Recognition of the anti-sigma factor RsiV by a nanobody

The target was RsiV, the anti-sigma-V factor of Bacillales, or possibly a single domain of it.

Target sequence: MKVSFPLPVQTIRFQAEGVRVYAPAVSGLTDSNVQNKINQTIEMQTKTLMNEQGYPKQASNLEMTGSYEIKTNQRAVLSLCLRNYAYIQGHAHGLTIIRSLTANTATGRFYLLHELFKPGSEYVTKISELIRIQIKERELPLLEPFAGIWPDQEFYISDKALVIYFQAYEITPYYVGLPMFPIPVYTLHNLIEEKSPLGAMLAE

Starting nanobody (VHH): QVQLVESGGGLVQAGGSLRLSCAASGFTIRYAYVAWYRQAPGKEREWVAAITGYTGRTKYADSVKGRFTISRDNAKNTVYLQMNSLKPEDTAVYYCYVSSEDDYWGQGTQVTVSA

Backbone model:
């Protein structure tokens, strides 16, 4: 039995008064346990994000809109972003949070940033330096001097790029939004764990 | 309306401890950038510590690392600065700063550390 990429993606809806949140579910995997694990993880993460942004505890005062983007669906790698906007009445503005998920669809394993790299590699230092160059070139306003990324900084994979991003207010003022820093995978090739989802992007 | 109220300052002997509080209204601190700054007489305002919004990650100036801890209580919409092993050099007015759509500053709370 063969798996064909990209995997089919269906939209799951979580709806209530003032709340409209969409999340993906994948199909077309031959191992139903792996498929269920992936879809259950995405659902759990979607519901957790909704809860963190006020649903259902603040439901009477809440407007919430959630969407998703598939960033990679190739080479047994699924990388996606859940984008969730929430506004609580009486607050100065709403807030968008992006939660990203990256999985190997052959195993159903989800990955943190450090798991994309060889143990003991200096990926934090290398990625932080590449981001500092982009901050300078783009003249991004910063809330404080950039101290580098955390070992498990939020990321997604978009084809041949590792995209590191920060939530609103993490390193930049609100009007900048969520700053994103694409890094070509070839610049990291010697640090990458070859069996990881990022290693899969090194191939032609 | 964003409002920031600092408290917890005072006079303390060197080696002592204080906990500063910054209570916020008009936004949820869970998702904001919140920092403490300090300003000694005749000096420029100095960044001390920050807690970043959604992730809750913390950062510290080198001069306070290991002595100061920033934390937050989302239920009380309040950020704290626990200051231990205080030195006379820590004497300053401490300001709570929030970055949101605009920048907001508290009015400050005095910390005085006697020798």
């Amino acid at each position: 039995m063969k798996v064909s990429f990209p995997l089919p993606v269906q939209t799951i809806r979580f709806q209530a008064e003032g709340v409209r949140v969409y999340a993906p579910a994948v199909s077309g995997l031959t191992d139903s346990n792996v498929q269920n694990k992936i879809n259950q993880t995405i659902e759990m993460q979607t519901k957790t994000l909704m809860n963190e942004q006020g649903y259902p505890k603040q439901a009477s005062n809440l407007e919430m809109t959630g969407s998703y983007e598939i960033k990679t669906n190739q080479r047994a790698v699924l990388s996606l972003c859940l984008r969730n906007y929430a506004y609580i009445q009486g607050h100065a503005h709403g807030l968008t949070i992006i939660r990203s998920l990256t999985a190997n669809t052959a195993t159903g394993r989800f990955y943190l940033l450090h798991e994309l790299f060889k143990p003991g590699s200096e990926y934090v230092t290398k990625i932080s330096e590449l981001i500092r160059i982009q901050i300078k070139e783009r003249e991004l306003p910063l809330l404080e001097p950039f101290a580098g990324i955390w070992p498990d900084q939020e990321f997604y994979i978009s084809d041949k790029a590792l995209v590191i991003y920060f939530q609103a207010y993490e390193i930049t003022p609100y009007y900048v939004g969520l700053p994103m820093f694409p890094i070509p995978v070839y610049t990291l090739h010697n640090l990458i764990e070859e069996k990881s989802p990022l290693g899969a992007m090194l191939a032609e | 309306q964003v409002q920031l109220v600092e408290s917890g300052g005072g006079l303390v002997q060197a080696g002592g401890s204080l906990r500063l509080s910054c209570a916020a209204s008009g936004f949820t601190i869970r998702y904001a950038y919140v920092a403490w700054y300090r300003q000694a007489p005749g000096k420029e305002r100095e960044w001390v510590a920050a807690i970043t919004g959604y992730t809750g990650r913390t950062k510290y100036a080198d001069s306070v690392k290991g002595r100061f801890t920033i934390s937050r209580d989302n239920a009380k919409n309040t950020v704290y600065l626990q200051m231990n092993s205080l030195k006379p050099e820590d004497t300053a007015v401490y300001y709570c700063y929030v970055s949101s759509e605009d920048d907001y500053w508290g009015q400050g709370t005095q910390v005085t550390v006697s020798a």

The site on RsiV included strand residues L95, I97 and R99, helical residues L49, E52 and Y174, and loops bearing H91 to H93, L143 to P145, W150 and Q167 to I171. It offered aliphatic patches, aromatic rings and several carboxylates. Numbering runs sequentially along each chain and follows no antibody scheme.

All structures and effects described here came from computation, not from experiment. Each candidate was made from the working design, the best so far, and compared with it. Mutations always refer to the nanobody.

The first candidate, G26N/R57P, came out far behind in the prediction and had no reliable pose. In CDR1, G26 had made a backbone hydrogen bond with target A92. In CDR2, R57 had rested on target W150, hydrogen-bonded to Q153 and paired with E154. Proline offers neither the reach nor the charge of arginine, and asparagine allows fewer backbone shapes than glycine, so either mutation could have been responsible.

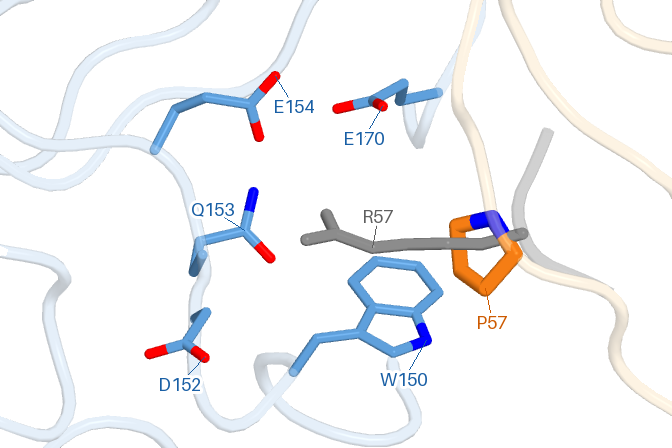
R57P laid onto the earlier pose near target W150, Q153 and E154, with the old side chain gray, the new one orange and target residues blue. These views use one predicted model apiece and draw its polar contacts as dashes; the text goes by what most predictions agree on, which may be fewer bonds.

Y54L/T55S/E101D was expected to hurt, and its placement was uncertain. In CDR2, Y54 had hydrogen-bonded to target E52 and R99 while packing against E52, I97 and Q167, a dual role that leucine cannot fill without a hydroxyl. The other mutations trimmed T55, which had bonded to target E170, and CDR3 residue E101, which had lain against target H93.

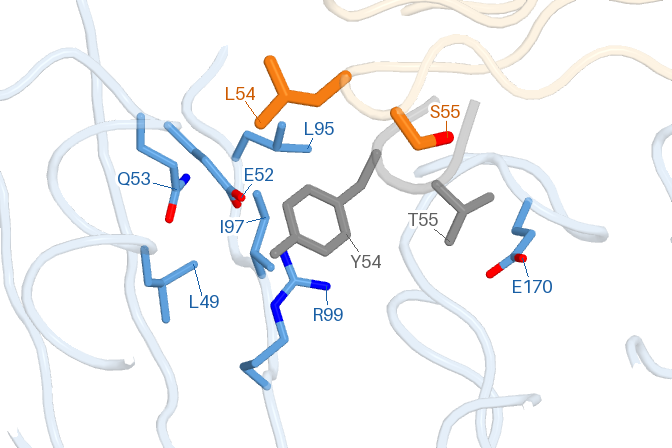
Y54L and T55S near target E52, I97, R99 and E170.

With K59S alone, computed binding went down, and the model could not place the nanobody with confidence. This CDR2 lysine had packed against target E144 and W150 and formed a salt bridge with E144. Serine is short and neutral, so the result suggested that reach, positive charge or both mattered here.

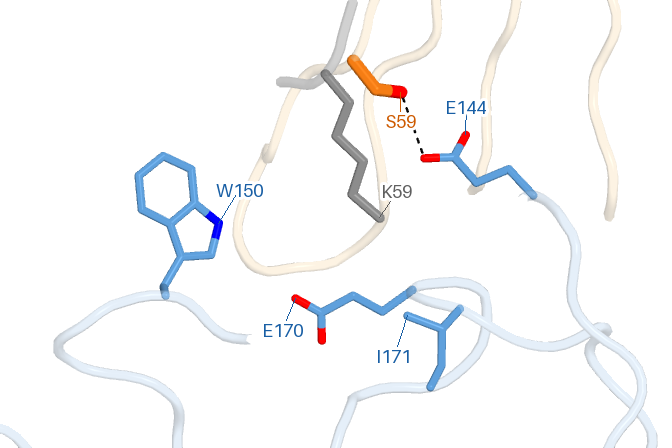
K59S near target E144 and W150.

A32W/S100E left computed binding about where it had been. In CDR1, A32 had only grazed target Y169, whereas tryptophan lay against H93, L95 and Y169. In CDR3, E100 kept the serine's contact with target Y169 and added a hydrogen bond to H93. Meanwhile, binder T55 lost its bond to target E170. There was evidently room for larger side chains, but the added contacts brought no net benefit.

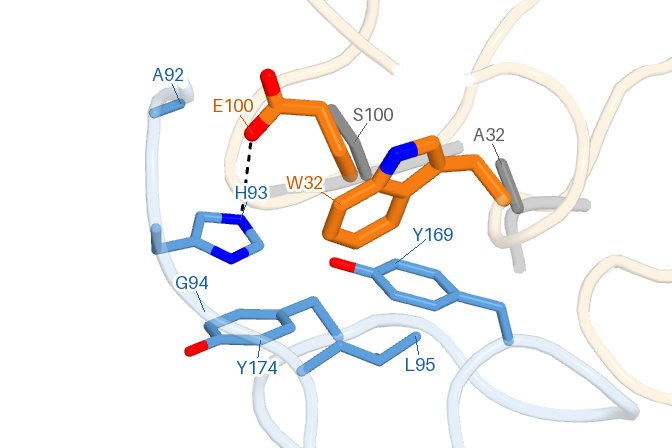
A32W and S100E near target H93, L95 and Y169.

Y31N/A32L was far more likely to bind, by the model, and became the working design. N31 stayed against target L95 but gave up the tyrosine's hydrogen bond to the E52 backbone. L32 packed against target A92, H93 and Y169, covering surface that alanine had scarcely reached. Binder T55 exchanged its bond to target E170 for contact with Q167, and binder R57 lost its salt bridge to target E154. Better nonpolar packing may have outweighed these polar losses, although the two mutations were not tested separately.

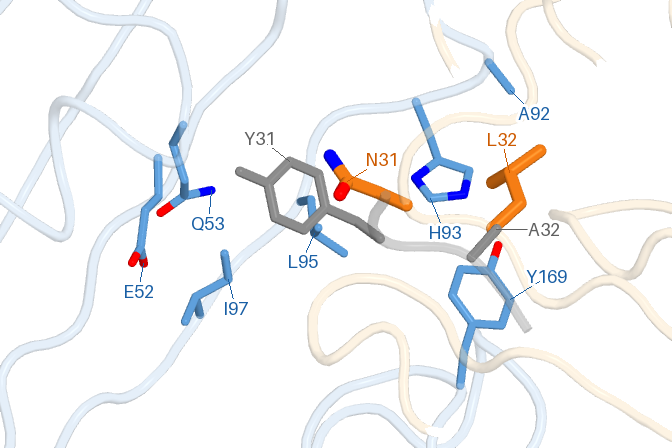
Y31N and A32L near target E52, A92, H93, L95 and Y169.

Computed binding fell sharply with T52V/K59Y, for which no dependable pose emerged. In CDR2, T52 had lain against target E170, and valine kept its shape while removing a hydroxyl near that acid. K59 had been pairing with target E144 and donating a hydrogen bond to the E170 backbone. Losing the lysine's charge was a plausible cause, consistent with K59S, but the valine may have contributed.

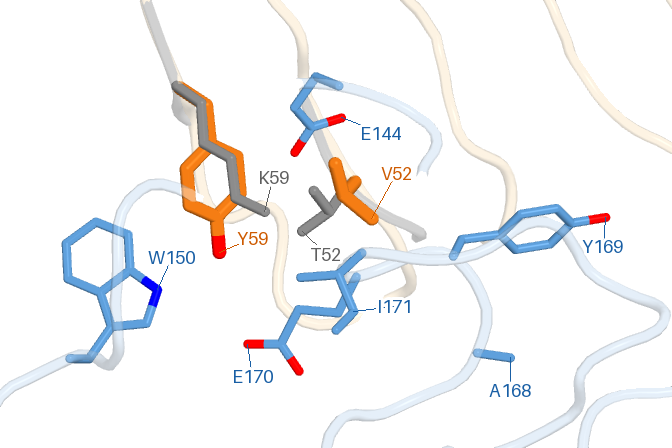
T52V and K59Y laid onto the earlier pose near target E144 and E170.

T28N/R30T/E101L came out ahead in the prediction and was carried forward. In CDR1, N28 and T30 both touched target H91, as their predecessors had, although the arginine's bond to the E52 backbone disappeared. L101 lay against target H93 and Y174, just as glutamate had. Framework residue W47 gained contact with target P145, while binder Y54 lost contact with target Q167. Leucine may suit two aromatic rings better than a carboxylate does, but the credit belonged to the set.

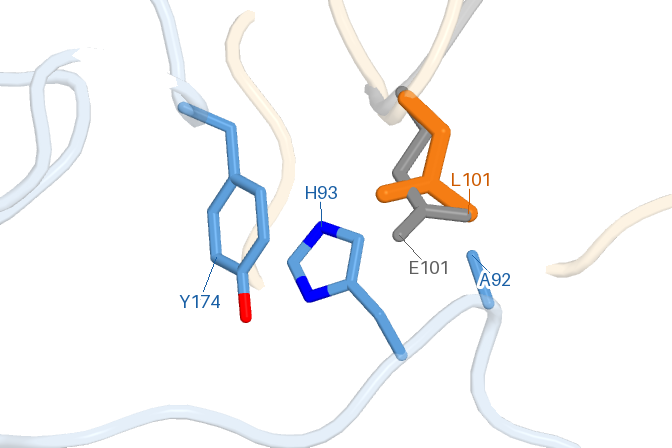
E101L near target H93 and Y174.

Y33W/Y54N was expected to hurt badly, and the complex could no longer be modelled with confidence. In CDR1, Y33 had packed against target L143, E144 and Y169 and hydrogen-bonded to E144. Tryptophan is bulkier and puts its donor in a different place. Asparagine at 54 was probably too short to cover target I97 while linking E52 and R99.

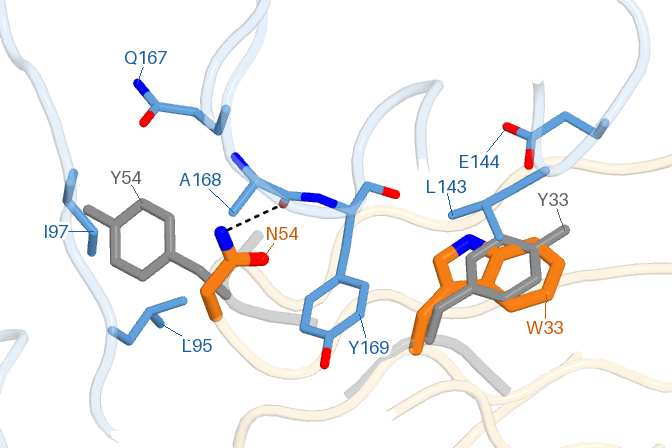
Y33W and Y54N near target I97, L143, E144 and Y169.

T55L made no appreciable difference to the prediction and was not kept. By this stage the threonine only brushed target E170, and leucine packed against target Q167 instead. The position appeared tolerant, with little to gain from a larger nonpolar group.

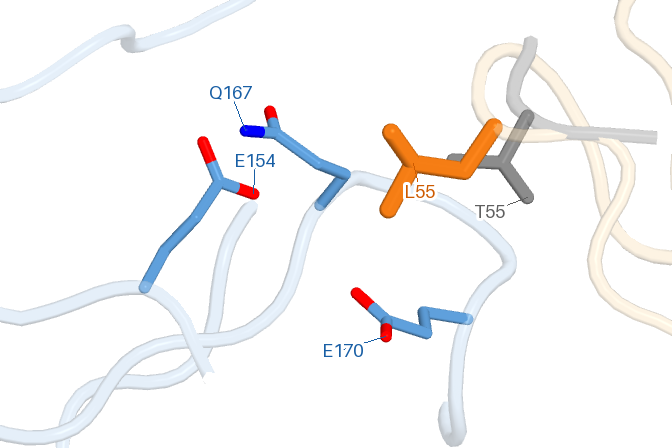
T55L near target Q167 and E170.

The model rated N31H/L32V/Y33K much less likely to bind and gave it no trustworthy pose. Histidine replaced the asparagine resting on target L95, and valine shortened the leucine that reached target A92, H93 and Y169. Lysine at 33 could in principle pair with target E144, but it lacked a ring to lay against L143 and Y169. Any of these neighbouring changes might have unsettled CDR1.

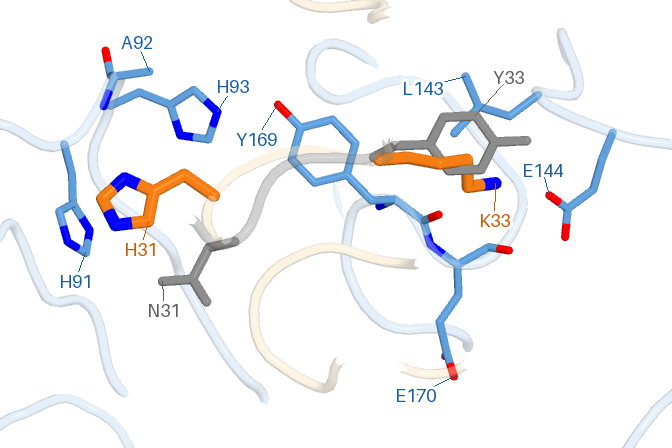
N31H and Y33K laid onto the earlier pose near target H93, L143, E144 and Y169.

Y33R/Y97H/S99G also fell far behind in the prediction. R33 still touched target L143 and Y169 and formed a salt bridge with E144. In CDR3, H97 lost the tyrosine's faint contact with target L143, while G99 preserved the backbone bond to target Y169. Binder N31 gained a bond to the target E52 backbone, and binder Y54 reached target L49 and Q167. However, binder T30 lost target H91, and binder L32 lost target A92 and H93. The new polar interactions apparently could not make up for a loosened CDR1.

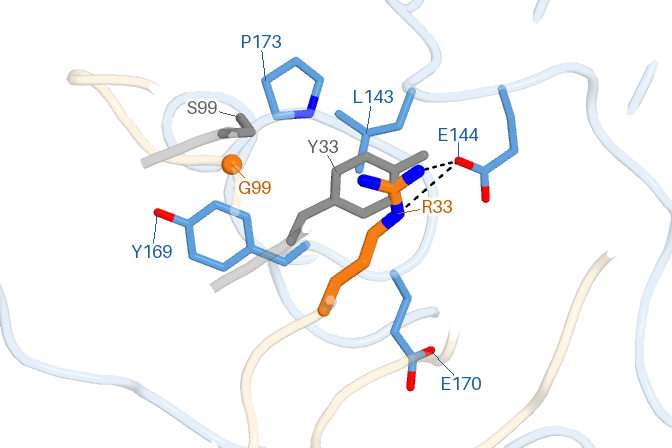
Y33R and S99G near target L143, E144 and Y169.

Computed binding went down with G53W/S100V. In CDR2, G53 had hardly met target Y169, whereas tryptophan packed against L95, I97 and Y169. Valine at 100 remained as marginal a contact as serine. Binder L32 lost target A92, and binder Y33 stopped packing against target E144, which suggested that the new contacts came at the expense of the existing fit.

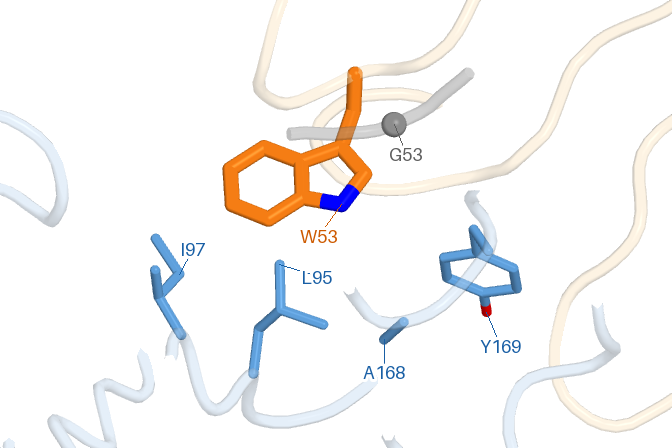
G53W near target L95, I97 and Y169.

Y54W/R57G/S100T was far less likely to bind, by the model, and its position on the target was unresolved. Tryptophan lacked the hydroxyl with which Y54 could link target E52 and R99. Glycine removed the arginine that lay on target W150 and now paired with E170. Because S100 made only glancing contacts, the CDR2 mutations were the likelier causes.

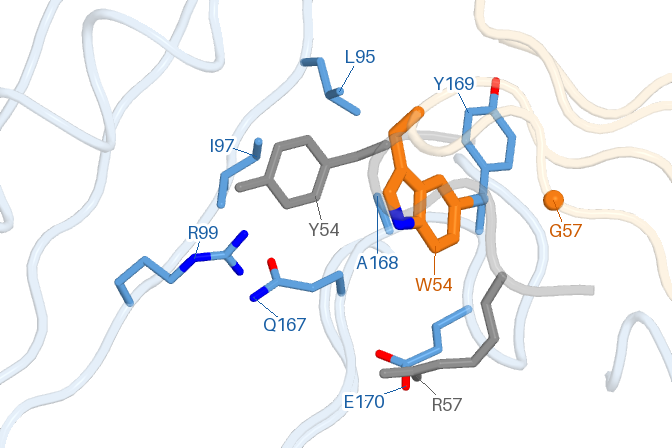
Y54W and R57G near target I97, R99 and E170.

T30S/G53S/S100N came out behind in the prediction. Serine at 30 kept only a trace of the threonine's contact with target H91. S53 just grazed target L95 and Y169, and N100 stayed peripheral. Binder Y37 gained a bond to the target L143 backbone, but L32 and Y33 again lost their packing against target A92 and E144, respectively. Both candidates that put a side chain at 53 showed these losses, hinting that glycine suited the position, although both also changed S100.

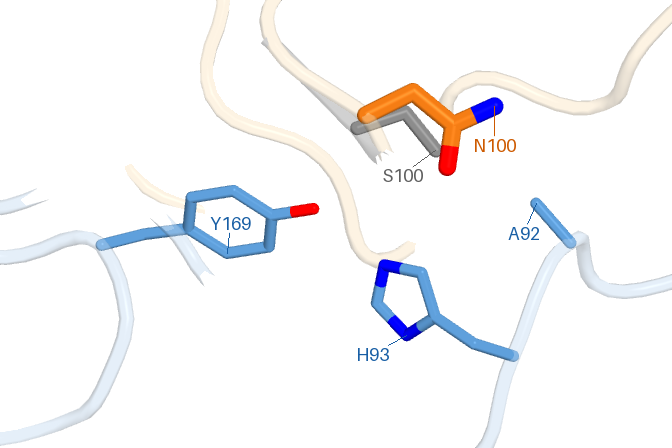
S100N near target A92, H93 and Y169.

V34L was expected to help, and it entered the working design. Neither valine nor leucine at this CDR1 position made steady contact with RsiV, so the contacts did not explain the gain. This side chain usually points into the nanobody core, where leucine might have better supported the loop carrying L32 and Y33.

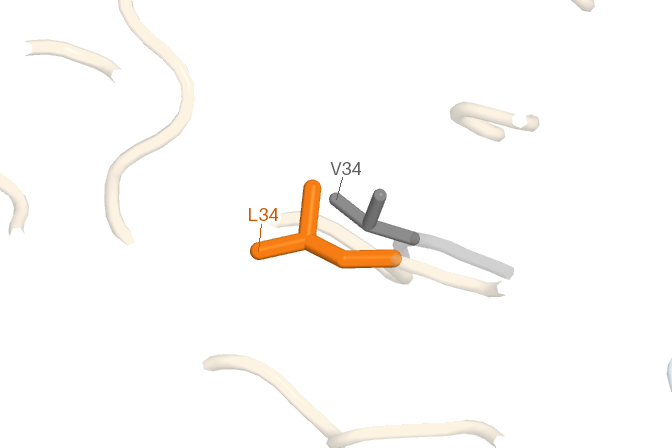
V34L, with no target residue close enough to be drawn.

Y33H/T55L/L101E lowered computed binding. H33 retained the tyrosine's packing against target L143 and Y169 and its bond to E144. L55 shifted contact from target E170 to Q167, E101 stayed against target H93 and Y174, and binder Y54 gained packing against target E52. The contacts therefore offered little explanation. Since T55L had been neutral earlier, the smaller ring at 33 or the returning charge at 101 was the more probable cause.

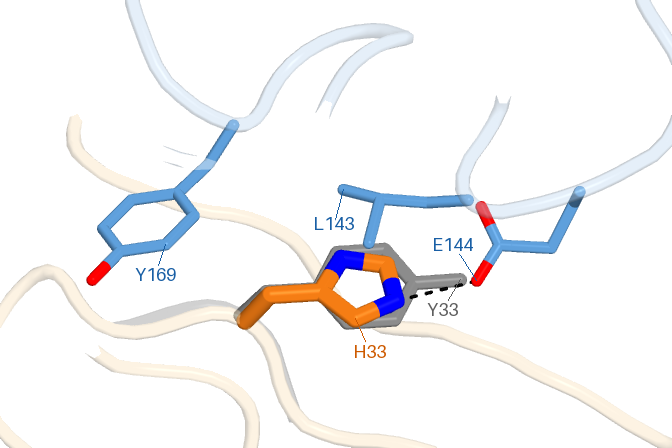
Y33H near target L143, E144 and Y169.

With Y54R/K59M, computed binding dropped steeply. R54 packed against target L95 and I97, but it lost the tyrosine's bonds to E52 and R99 and brought a positive charge close to R99. M59 still touched target E144, without the lysine's salt bridge or its bond to the E170 backbone. Binder R57 took over pairing with target E144 and left W150 and E170. Both new side chains found surface to pack against, so the loss probably arose from the disrupted polar network.

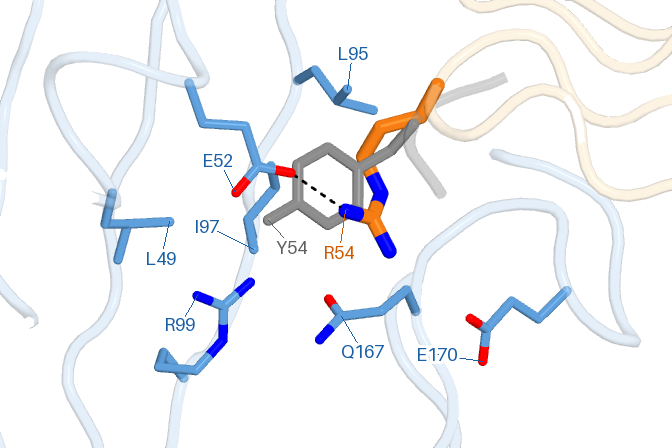
Y54R near target E52, L95, I97 and R99.

N31I/Y33W came out far behind in the prediction, with no convincing pose. Isoleucine might have suited target L95, against which N31 lay, but it introduced branching next to the loop backbone. Tryptophan again displaced the tyrosine that packed against target L143 and Y169 and bonded to E144. Its presence in two heavily penalized candidates cast suspicion on it without isolating its effect.

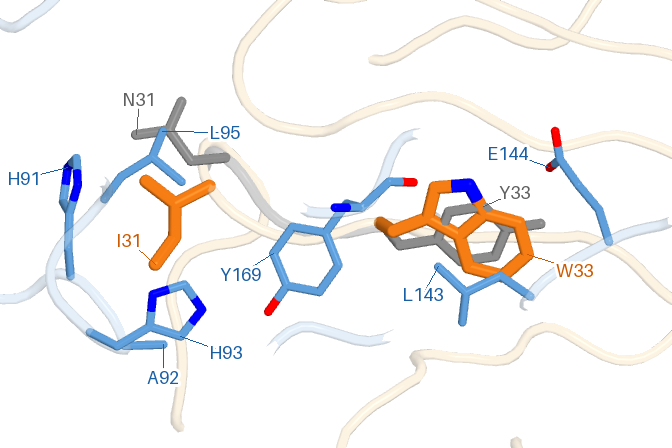
N31I and Y33W laid onto the earlier pose near target L95, L143, E144 and Y169.

The best design overall carried T28N/R30T/Y31N/A32L/V34L/E101L. It was far more likely to bind than the starting nanobody, by the model, and its interface was predicted with confidence.

Final sequence: QVQLVESGGGLVQAGGSLRLSCAASGFNITNLYLAWYRQAPGKEREWVAAITGYTGRTKYADSVKGRFTISRDNAKNTVYLQMNSLKPEDTAVYYCYVSSLDDYWGQGTQVTVSA

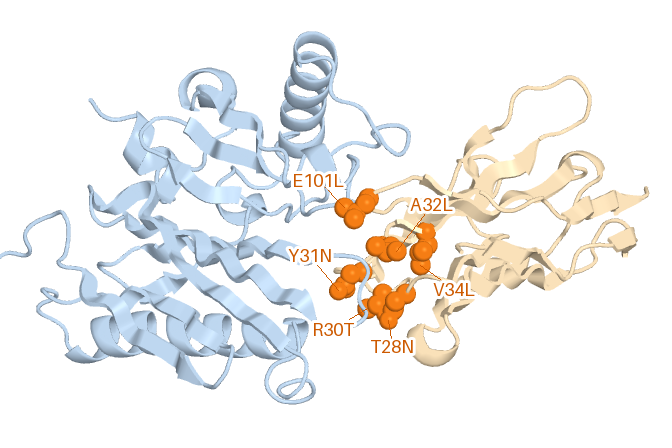
The final complex, with the target pale blue, the binder pale orange and side chains that differ from the start shown as orange spheres.

The predictions favored a binder with tyrosine at 33, packing against target L143 and Y169 and bonding to E144, and tyrosine at 54, covering target I97 and linking E52 and R99. They also favored long, positive side chains in CDR2, with K59 paired to target E144 and R57 lying on target W150 beside E170. Every candidate that replaced one of these residues fell behind, although only K59 was changed alone.

Around these anchors, the model preferred leucine at 32 against target A92, H93 and Y169, leucine at 101 against target H93 and Y174, and modest polar residues at 28, 30 and 31 along target H91 and L95. These preferences came from grouped mutations, whereas leucine at 34 helped the prediction on its own without a steady target contact. Position 55 tolerated leucine. The predictions argued against removing the charge at 59 and, less directly, against tryptophan at 33, a positive charge facing target R99, and any side chain at 53 that disturbed CDR1 packing.